A phenylalanine in a loop beside two strand-borne tryptophans marks the chosen site on the single-stranded DNA-binding protein of Shewanella algae. A 76-residue minibinder was varied against this surface, each variant being built on the current lead and compared with it. All structures and outcomes described here were computed, and none was measured in an experiment.

Target sequence (possibly a single domain): MEMVKIELQAPECNMQSRTFPAKDDKPAVTRHFQIGWMWNGSRFPVQVQIPLEDGQPPYAPGDYSIHVSNFRANRFQKIELDPFKLILVPYADKQSKQ

Starting binder: NNQHYEVISPKDQRTLLRMYRRIQRAAERGDLRRHERLARKAARYLRRNPKAAKSLEAFMLRSLVKYNYKLLKAQQ

Co-folded model of the target and the binder:
Amino acid sequence: MEMVKIELQAPECNMQSRTFPAKDDKPAVTRHFQIGWMWNGSRFPVQVQIPLEDGQPPYAPGDYSIHVSNFRANRFQKIELDPFKLILVPYADKQSKQ
Amino acid sequence: NNQHYEVISPKDQRTLLRMYRRIQRAAERGDLRRHERLARKAARYLRRNPKAAKSLEAFMLRSLVKYNYKLLKAQQ
Repeated sequence: MEMVKIELQAPECNMQSRTFPAKDDKPAVTRHFQIGWMWNGSRFPVQVQIPLEDGQPPYAPGDYSIHVSNFRANRFQKIELDPFKLILVPYADKQSKQ
Repeated sequence: NNQHYEVISPKDQRTLLRMYRRIQRAAERGDLRRHERLARKAARYLRRNPKAAKSLEAFMLRSLVKYNYKLLKAQQ
């Protein structure tokens, strides 16, 4: 049984930010994130950005799974992930707890 | 290491993302020689374009090259 694994390695996983400049009458927006590596069954992992909410501390280096609550059905009953909210939980030998 | 990134020009972004995709494809094929050649080409571009070198795209590209090299070596 395989689960999606997200690998966070120091120092590249240190919290980083990107500021999108103000445009028209909208203020500049700063988003915080970490860089990680997602193993999803392929021979090579996919580099991913892990979004962090304001005030959320960064995840420590280590291996993680995706919390089940991140999966939802859209209006067409298709499974999808929320691209702006991602909750990681520690990776375990057994299936991750909910 | 920079914790804050500026948004770079769309032209520089497209260039870096194209380099990223080519490097990742070379690694996935196990082509270490091509991977190294493409990595050197990317490094040269970043030396010539210091504004692009400070971008998130450049950070991710450098991180990709380092990680891929580790994996390719481990597969030998």

In the starting model, the binder's N-terminal strand paired with target Ser17 and Thr19. Its fourth helix ran from target Arg18 and Phe33, past Ile35 and Trp37, to the loop bearing Phe44, while its first helix touched target Phe44 and Gln47.

## Variant 1: N2L

N2L came out ahead of the starting design in the prediction. Asn2, in the loop preceding the binder's strand, had only grazed target Gln16, whereas leucine packed against both Met15 and Gln16. A nonpolar side chain probably covered the methionine better than a short amide could. This variant became the current lead.

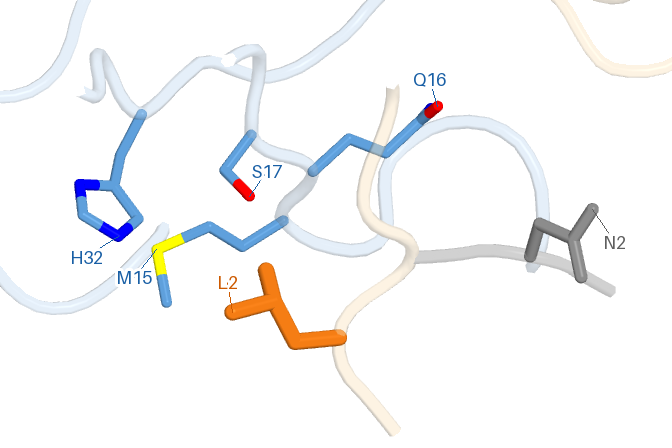
N2L near target Met15, Gln16 and His32, with the old binder laid onto the new pose, the old side chain gray, the new one orange and target residues blue. In every panel, a dashed line is a polar contact in that particular model; the discussion ignores those that don't recur across predictions.

## Variant 2: A27R

With A27R, predicted affinity decreased sharply. Like alanine, the arginine in the first helix rested on target Phe44, and it added a hydrogen bond to the Pro45 backbone. However, binder Tyr67 and Leu71 lost target Trp39, and binder Leu72 lost Phe44. The long side chain may have crowded the fourth helix's approach. Alanine was retained.

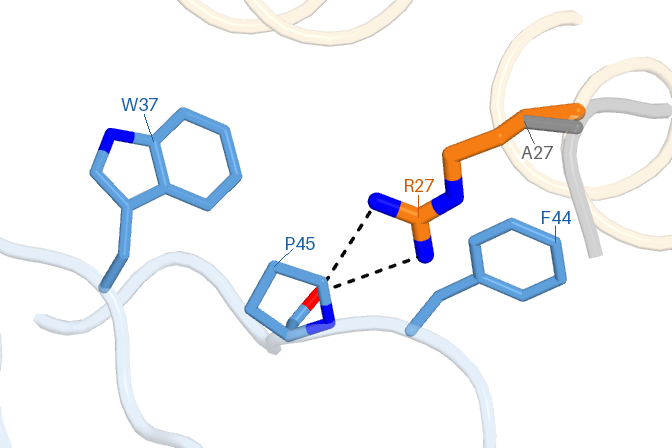
A27R beside target Trp37, Phe44 and Pro45.

## Variant 3: E28R and F59L

E28R and F59L together ranked far worse than the current lead. In the first helix, Arg28 lost the hydrogen bond to target Arg43 and brought a like charge near it. In the fourth, Leu59 exchanged the phenylalanine's packing on target Glu12 and Gln16 for Ile35, which binder Met60 ceased to touch. Either mutation could have been responsible, and neither was kept.

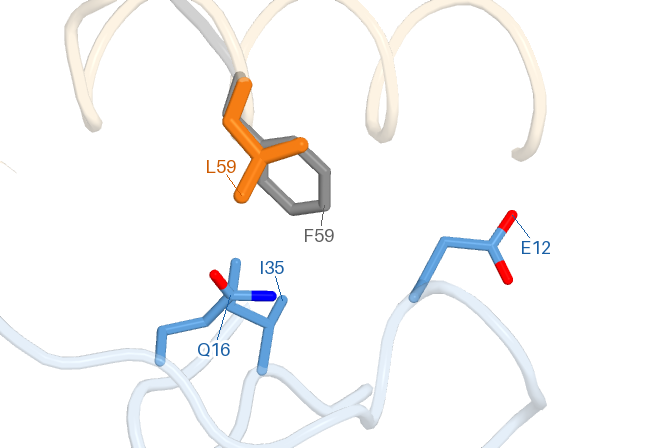
F59L with target Glu12, Gln16 and Ile35.

## Variant 4: L2T, R29W and F59V

The combination of L2T, R29W and F59V was markedly inferior by the score. Binder Thr2 still packed on target Met15 and Gln16, and binder Trp29 remained as peripheral to target Arg43 as the arginine had been. The clearest change was at binder Val59, which made no stable contact, perhaps being too short to reach the target. All three were discarded.

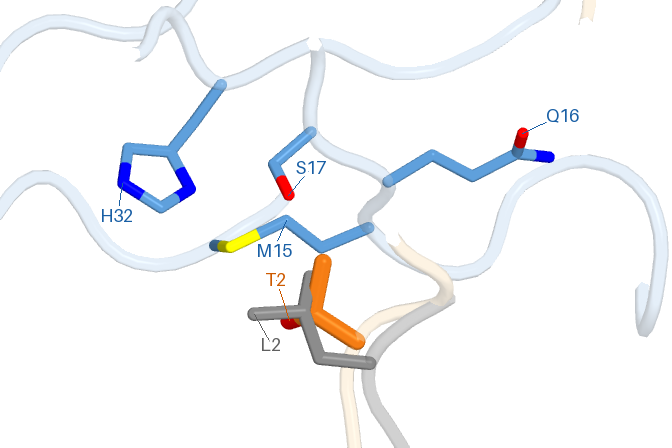
L2T alongside target Met15, Gln16, Ser17 and His32.

## Variant 5: H4N, Y67R and N68F

Predicted affinity increased with H4N, Y67R and N68F. In the binder's strand, Asn4 hydrogen-bonded to target Thr19 as well as Ser17. In the fourth helix, Arg67 replaced the tyrosine's hydrogen bond to target Glu7 with a salt bridge, still lay against Trp37, and traded Trp39 and Pro45 for Phe44. Binder Phe68 offered target Phe44 an aromatic partner in place of an amide.

Each change made chemical sense, but their contributions could not be separated. All three entered the current lead.

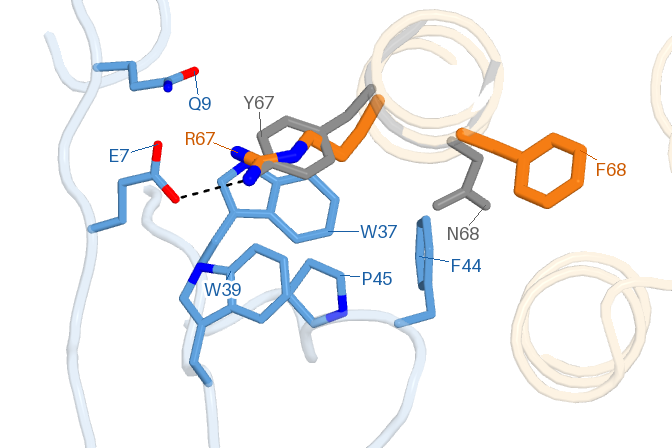
Y67R and N68F among target Glu7, Trp37, Trp39, Phe44 and Pro45.

## Variant 6: Q3N, Y5Q and Q13M

Q3N, Y5Q and Q13M left the design far behind in the prediction. Binder positions 3 and 5 lost their backbone pairing with the target strand at Ser17 and Thr19, and binder Asn4 lost its hydrogen bonds there. The tyrosine's packing on target Gln16 and Phe33 also vanished, while binder Met13 found no lasting partner. Loss of the strand pairing was the likely cause, and the set was rejected.

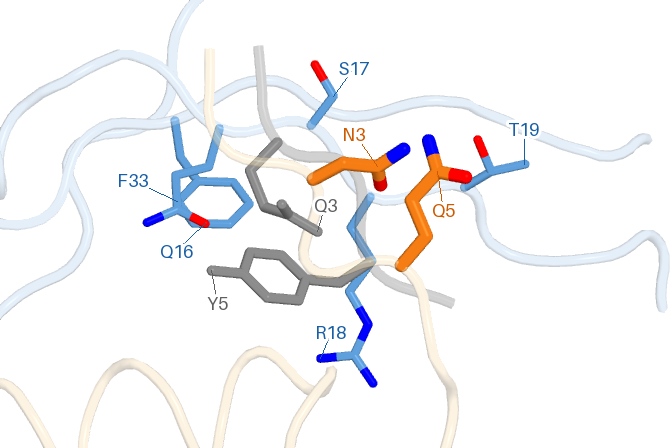
Y5Q and Q3N facing target Gln16, Ser17, Thr19 and Phe33.

## Variant 7: L64V

L64V alone ranked much worse. Leucine in the fourth helix had packed on target Trp37 and Phe44, whereas valine touched Trp37 and Gln47. Distant contacts changed too, with binder Ala27 leaving target Phe44 and binder Tyr5 leaving target Phe33. This suggested that the shorter, β-branched side chain altered how the whole binder was seated. Leucine stayed.

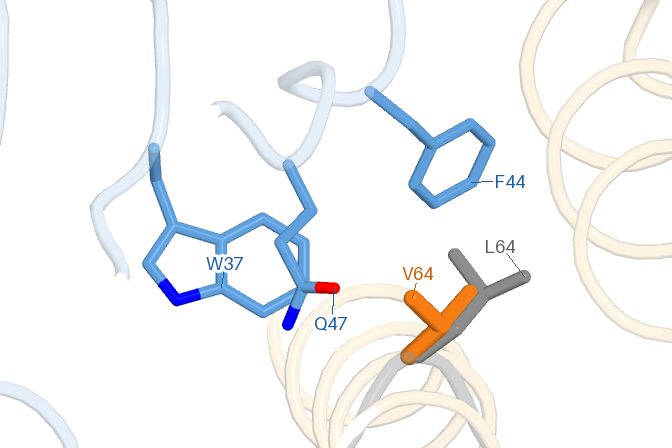
L64V with target Trp37, Phe44 and Gln47.

## Variant 8: M60H and L64W

For M60H with L64W, predicted affinity fell steeply. Binder His60 kept the methionine's packing on target Ile35, Gln47 and Gln49 and added hydrogen bonds to both glutamines. Binder Trp64 retained target Trp37 and Phe44. Although neighbouring positions lost some contacts, these changes did not readily explain so large a decline. The pair was dropped.

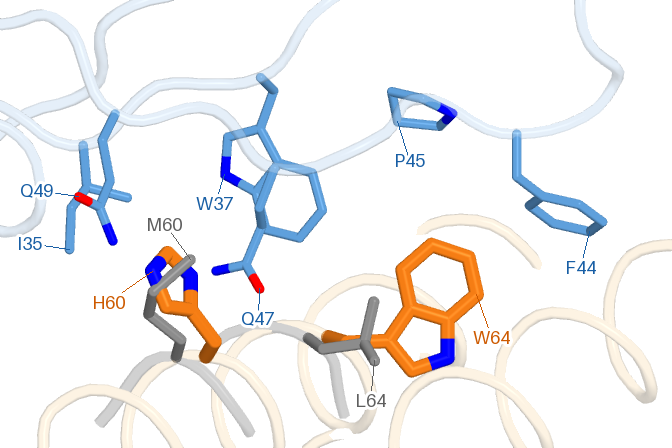
M60H and L64W against target Ile35, Trp37, Phe44, Gln47 and Gln49.

## Variant 9: M60Y

The single mutation M60Y was inferior by the score. The binder's tyrosine packed on target Ile35 and Gln47 and hydrogen-bonded to Gln49 instead of packing on it, while contacts around target Phe44 were redistributed. A rigid ring may have fitted this surface less well than the flexible methionine, which was retained.

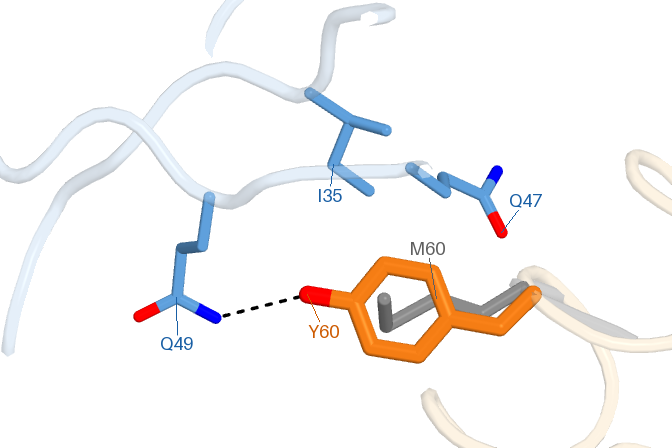
M60Y next to target Ile35, Gln47 and Gln49.

## Variant 10: L2Q, E28Q and L64R

L2Q, E28Q and L64R came out behind in the prediction. Binder Gln2 kept target Met15 but lost Gln16, and binder Gln28 gained hydrogen bonds to the backbone of target Arg43 and Phe44. Binder Arg64 stayed on target Trp37 but gave up Phe44 for a bond to the Pro45 backbone. The new polar contacts apparently did not offset replacing two leucines, and the current lead stood.

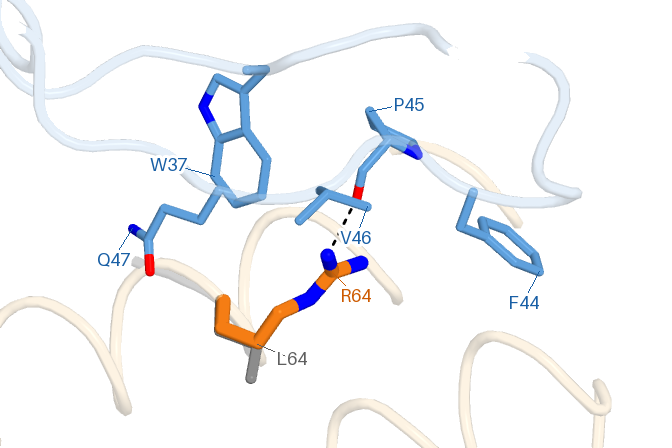
L64R near target Trp37, Phe44 and Pro45.

## Variant 11: M60L and L64M

Exchanging two residues of the fourth helix, through M60L and L64M, greatly decreased predicted affinity. Leu60 held target Ile35 and Gln47 but not Gln49, and Met64 scarcely reached target Trp37. The same distant contacts disappeared as with L64V. Since both side chains remained hydrophobic, shape seemed to matter beyond polarity. Neither mutation was adopted.

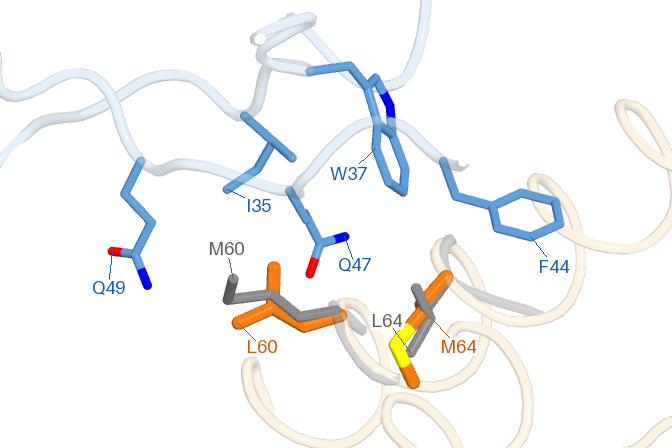
M60L and L64M with target Ile35, Trp37, Gln47 and Gln49.

## Variant 12: Y5F

Y5F ranked worse than the current lead. The binder's strand stayed paired with target Ser17 and Thr19, and the ring still packed on Gln16 and Phe33, now also touching Arg18. Removing the hydroxyl eliminated the hydrogen bond to target Gln16, which plausibly accounted for the difference. Tyrosine was kept.

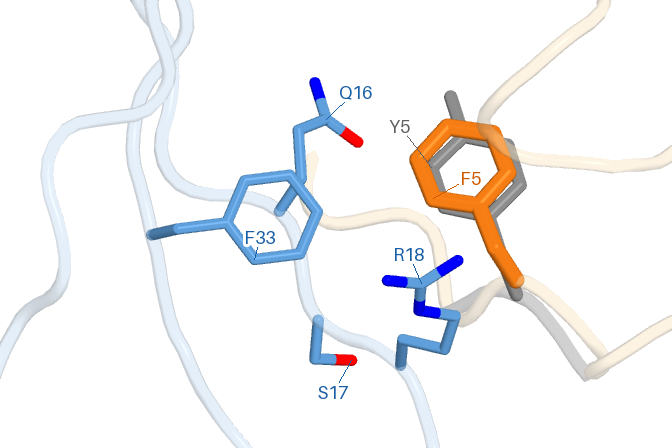
Y5F beside target Gln16, Ser17, Arg18 and Phe33.

## Variant 13: E6S, E28Y and F59V

By the score, E6S with E28Y and F59V was greatly inferior. Binder Ser6 and Tyr28 only skirted the target, as the glutamates had. Binder Val59 again made no persistent contact, giving up target Glu12, Gln16 and Ile35, and binder Met60 also lost Ile35. Uncovering that patch was a possible cause, though valine was never tested alone. None was carried forward.

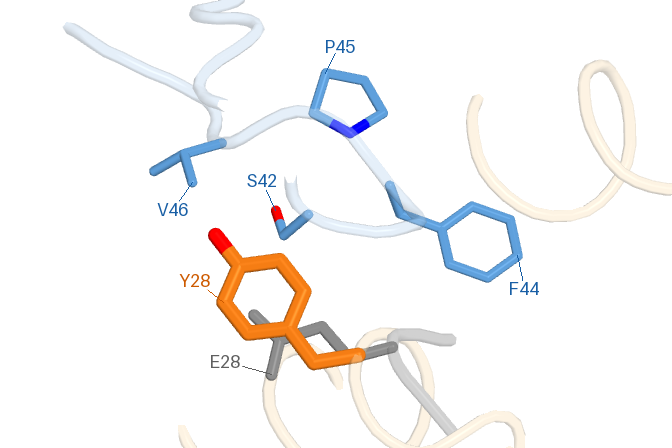
E28Y near target Ser42, Phe44, Pro45 and Val46.

## Variant 14: F59K and S63L

F59K and S63L, one turn apart on the fourth helix, ranked better. Lys59 kept only target Ile35 of the phenylalanine's three partners. Leu63 replaced the serine's hydrogen bonds to target Glu12 and Gln47 with packing on Glu12 and Ile35. Binder Phe68 also gained target Pro45, and binder Leu72 regained Phe44, although binder Leu64 and Arg67 left it.

The leucine may have taken over coverage of this patch, with the lysine's charge suiting the nearby target Glu12, though no salt bridge was seen. Both mutations joined the current lead, without either being isolated.

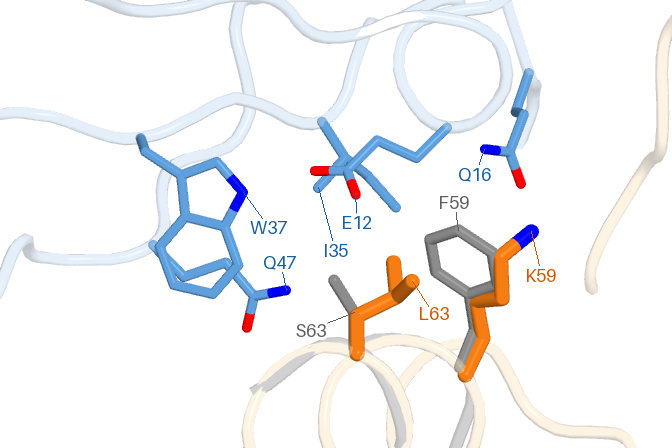
S63L and F59K with target Glu12, Gln16, Ile35 and Gln47.

## Variant 15: V7A and E57L

V7A and E57L decreased predicted affinity. Val7, just beyond the binder's strand, had packed on target Phe20 and Pro21, and binder Glu57 had formed a salt bridge with target Arg18. Neither replacement engaged the target consistently, and binder Tyr5 lost its backbone pairing. The original residues probably helped to secure this end of the interface, and both remained.

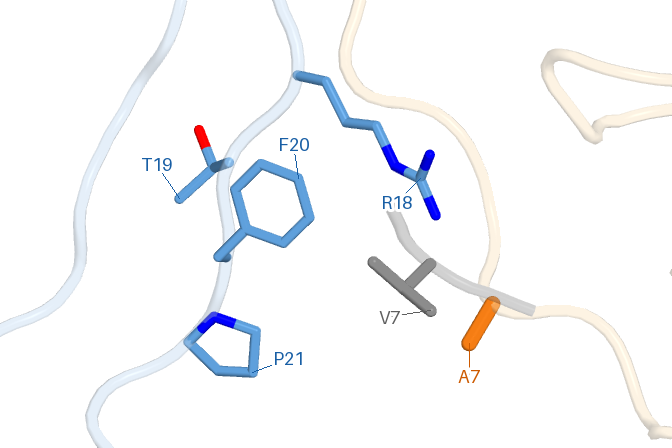
V7A near target Arg18, Thr19, Phe20 and Pro21.

## Variant 16: I8D, L63Y and R67E

The variant carrying I8D, L63Y and R67E fell well behind in the prediction. Binder position 8 was marginal before and after, and binder Tyr63 preserved the packing on target Glu12 and Ile35. Binder Glu67, despite a hydrogen bond to target Gln9, placed a negative charge beside Glu7 where there had been a salt bridge. Repulsion was the most evident explanation, and the set was discarded.

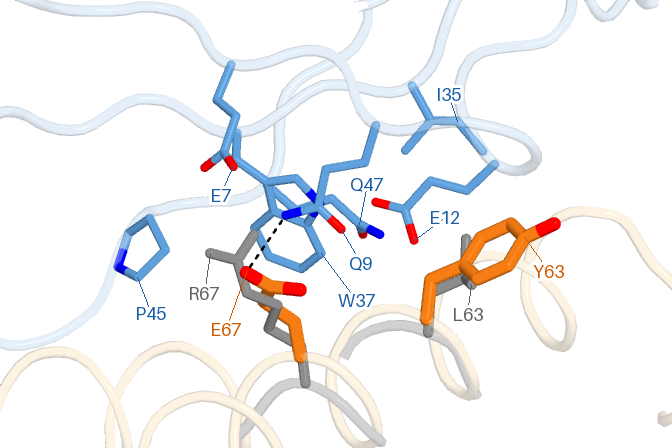
L63Y and R67E among target Glu7, Gln9, Glu12, Ile35 and Trp37.

## Variant 17: Y20R and L56E

Y20R together with L56E ranked far worse. Arg20 in the first helix lost the tyrosine's hydrogen bond and packing with target Gln47. Binder Glu56 stayed against target Arg18 and Phe33, adding a salt bridge to the former and a hydrogen bond to Gln49, but binder Gln3 and Asn4 lost their bonds to the target strand. Burying a carboxylate against Phe33 may also have been costly. The current lead was unchanged.

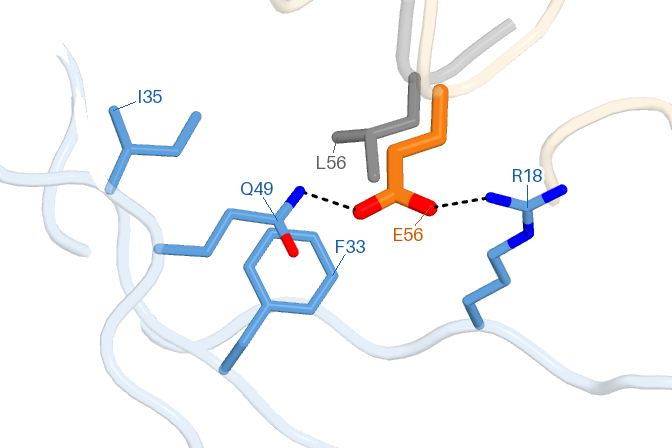
L56E with target Arg18, Phe33, Ile35 and Gln49.

## Variant 18: N4H, F68N and Q75S

With N4H, F68N and Q75S, predicted affinity decreased substantially. Binder His4 kept both hydrogen bonds to target Ser17 and Thr19. Binder Asn68, however, lost the ring's packing on target Phe44 and Pro45, and binder Ser75 lost both Phe44 and the hydrogen bond to target Arg43. Reduced coverage of the target loop seemed likelier to be responsible than the strand mutation. The mutations were not retained.

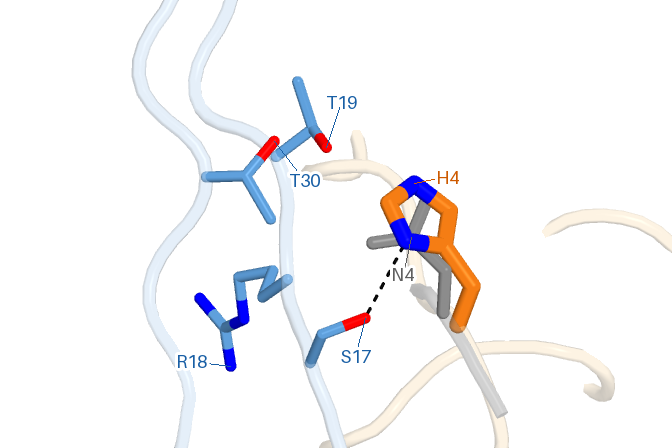
N4H beside target Ser17, Arg18, Thr19 and Thr30.

## What the predictions favored

The best design overall was variant 14, carrying N2L, H4N, F59K, S63L, Y67R and N68F. It ranked far better than the starting design, and its interface was predicted with confidence.

Final binder: NLQNYEVISPKDQRTLLRMYRRIQRAAERGDLRRHERLARKAARYLRRNPKAAKSLEAKMLRLLVKRFYKLLKAQQ

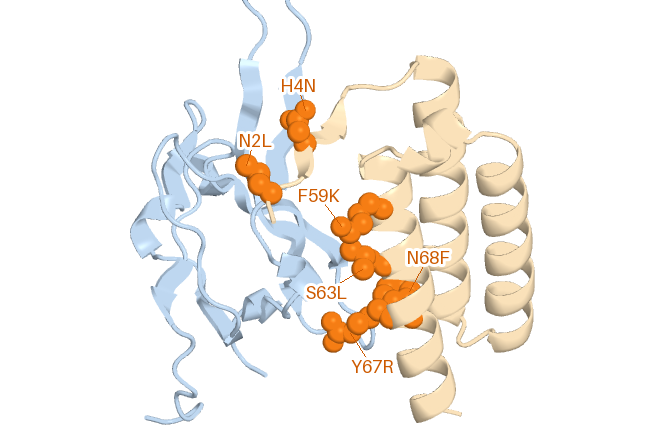
The final complex, with the target pale blue, the binder pale orange and side chains differing from the start as orange spheres.

At one end of the site, the predictions favored a binder strand paired with target Ser17 and Thr19, with leucine at position 2 against target Met15 and tyrosine at position 5 bonding to target Gln16. Binder Val7 covered target Phe20 and Pro21, while binder Leu56 and Glu57 gave target Arg18 nonpolar packing and an opposite charge.

In the middle, they favored binder Tyr20 and Met60 at target Gln47, the Lys59 and Leu63 pair over target Ile35, and Leu64 on target Trp37, with Arg67 opposite target Glu7. Target Phe44 was best served by a small residue at binder position 27 and enclosure by binder Phe68, Leu71, Leu72 and Gln75. Many of these preferences rested on grouped mutations, with the most direct evidence at binder positions 2, 5, 27, 60 and 64.

The predictions disfavored disturbing the strand pairing, facing target Glu7 with an acid, placing arginine at binder position 27 or valine at 59, and replacing binder Met60 or Leu64. Added hydrogen bonds repeatedly failed to improve designs whose packing had been altered.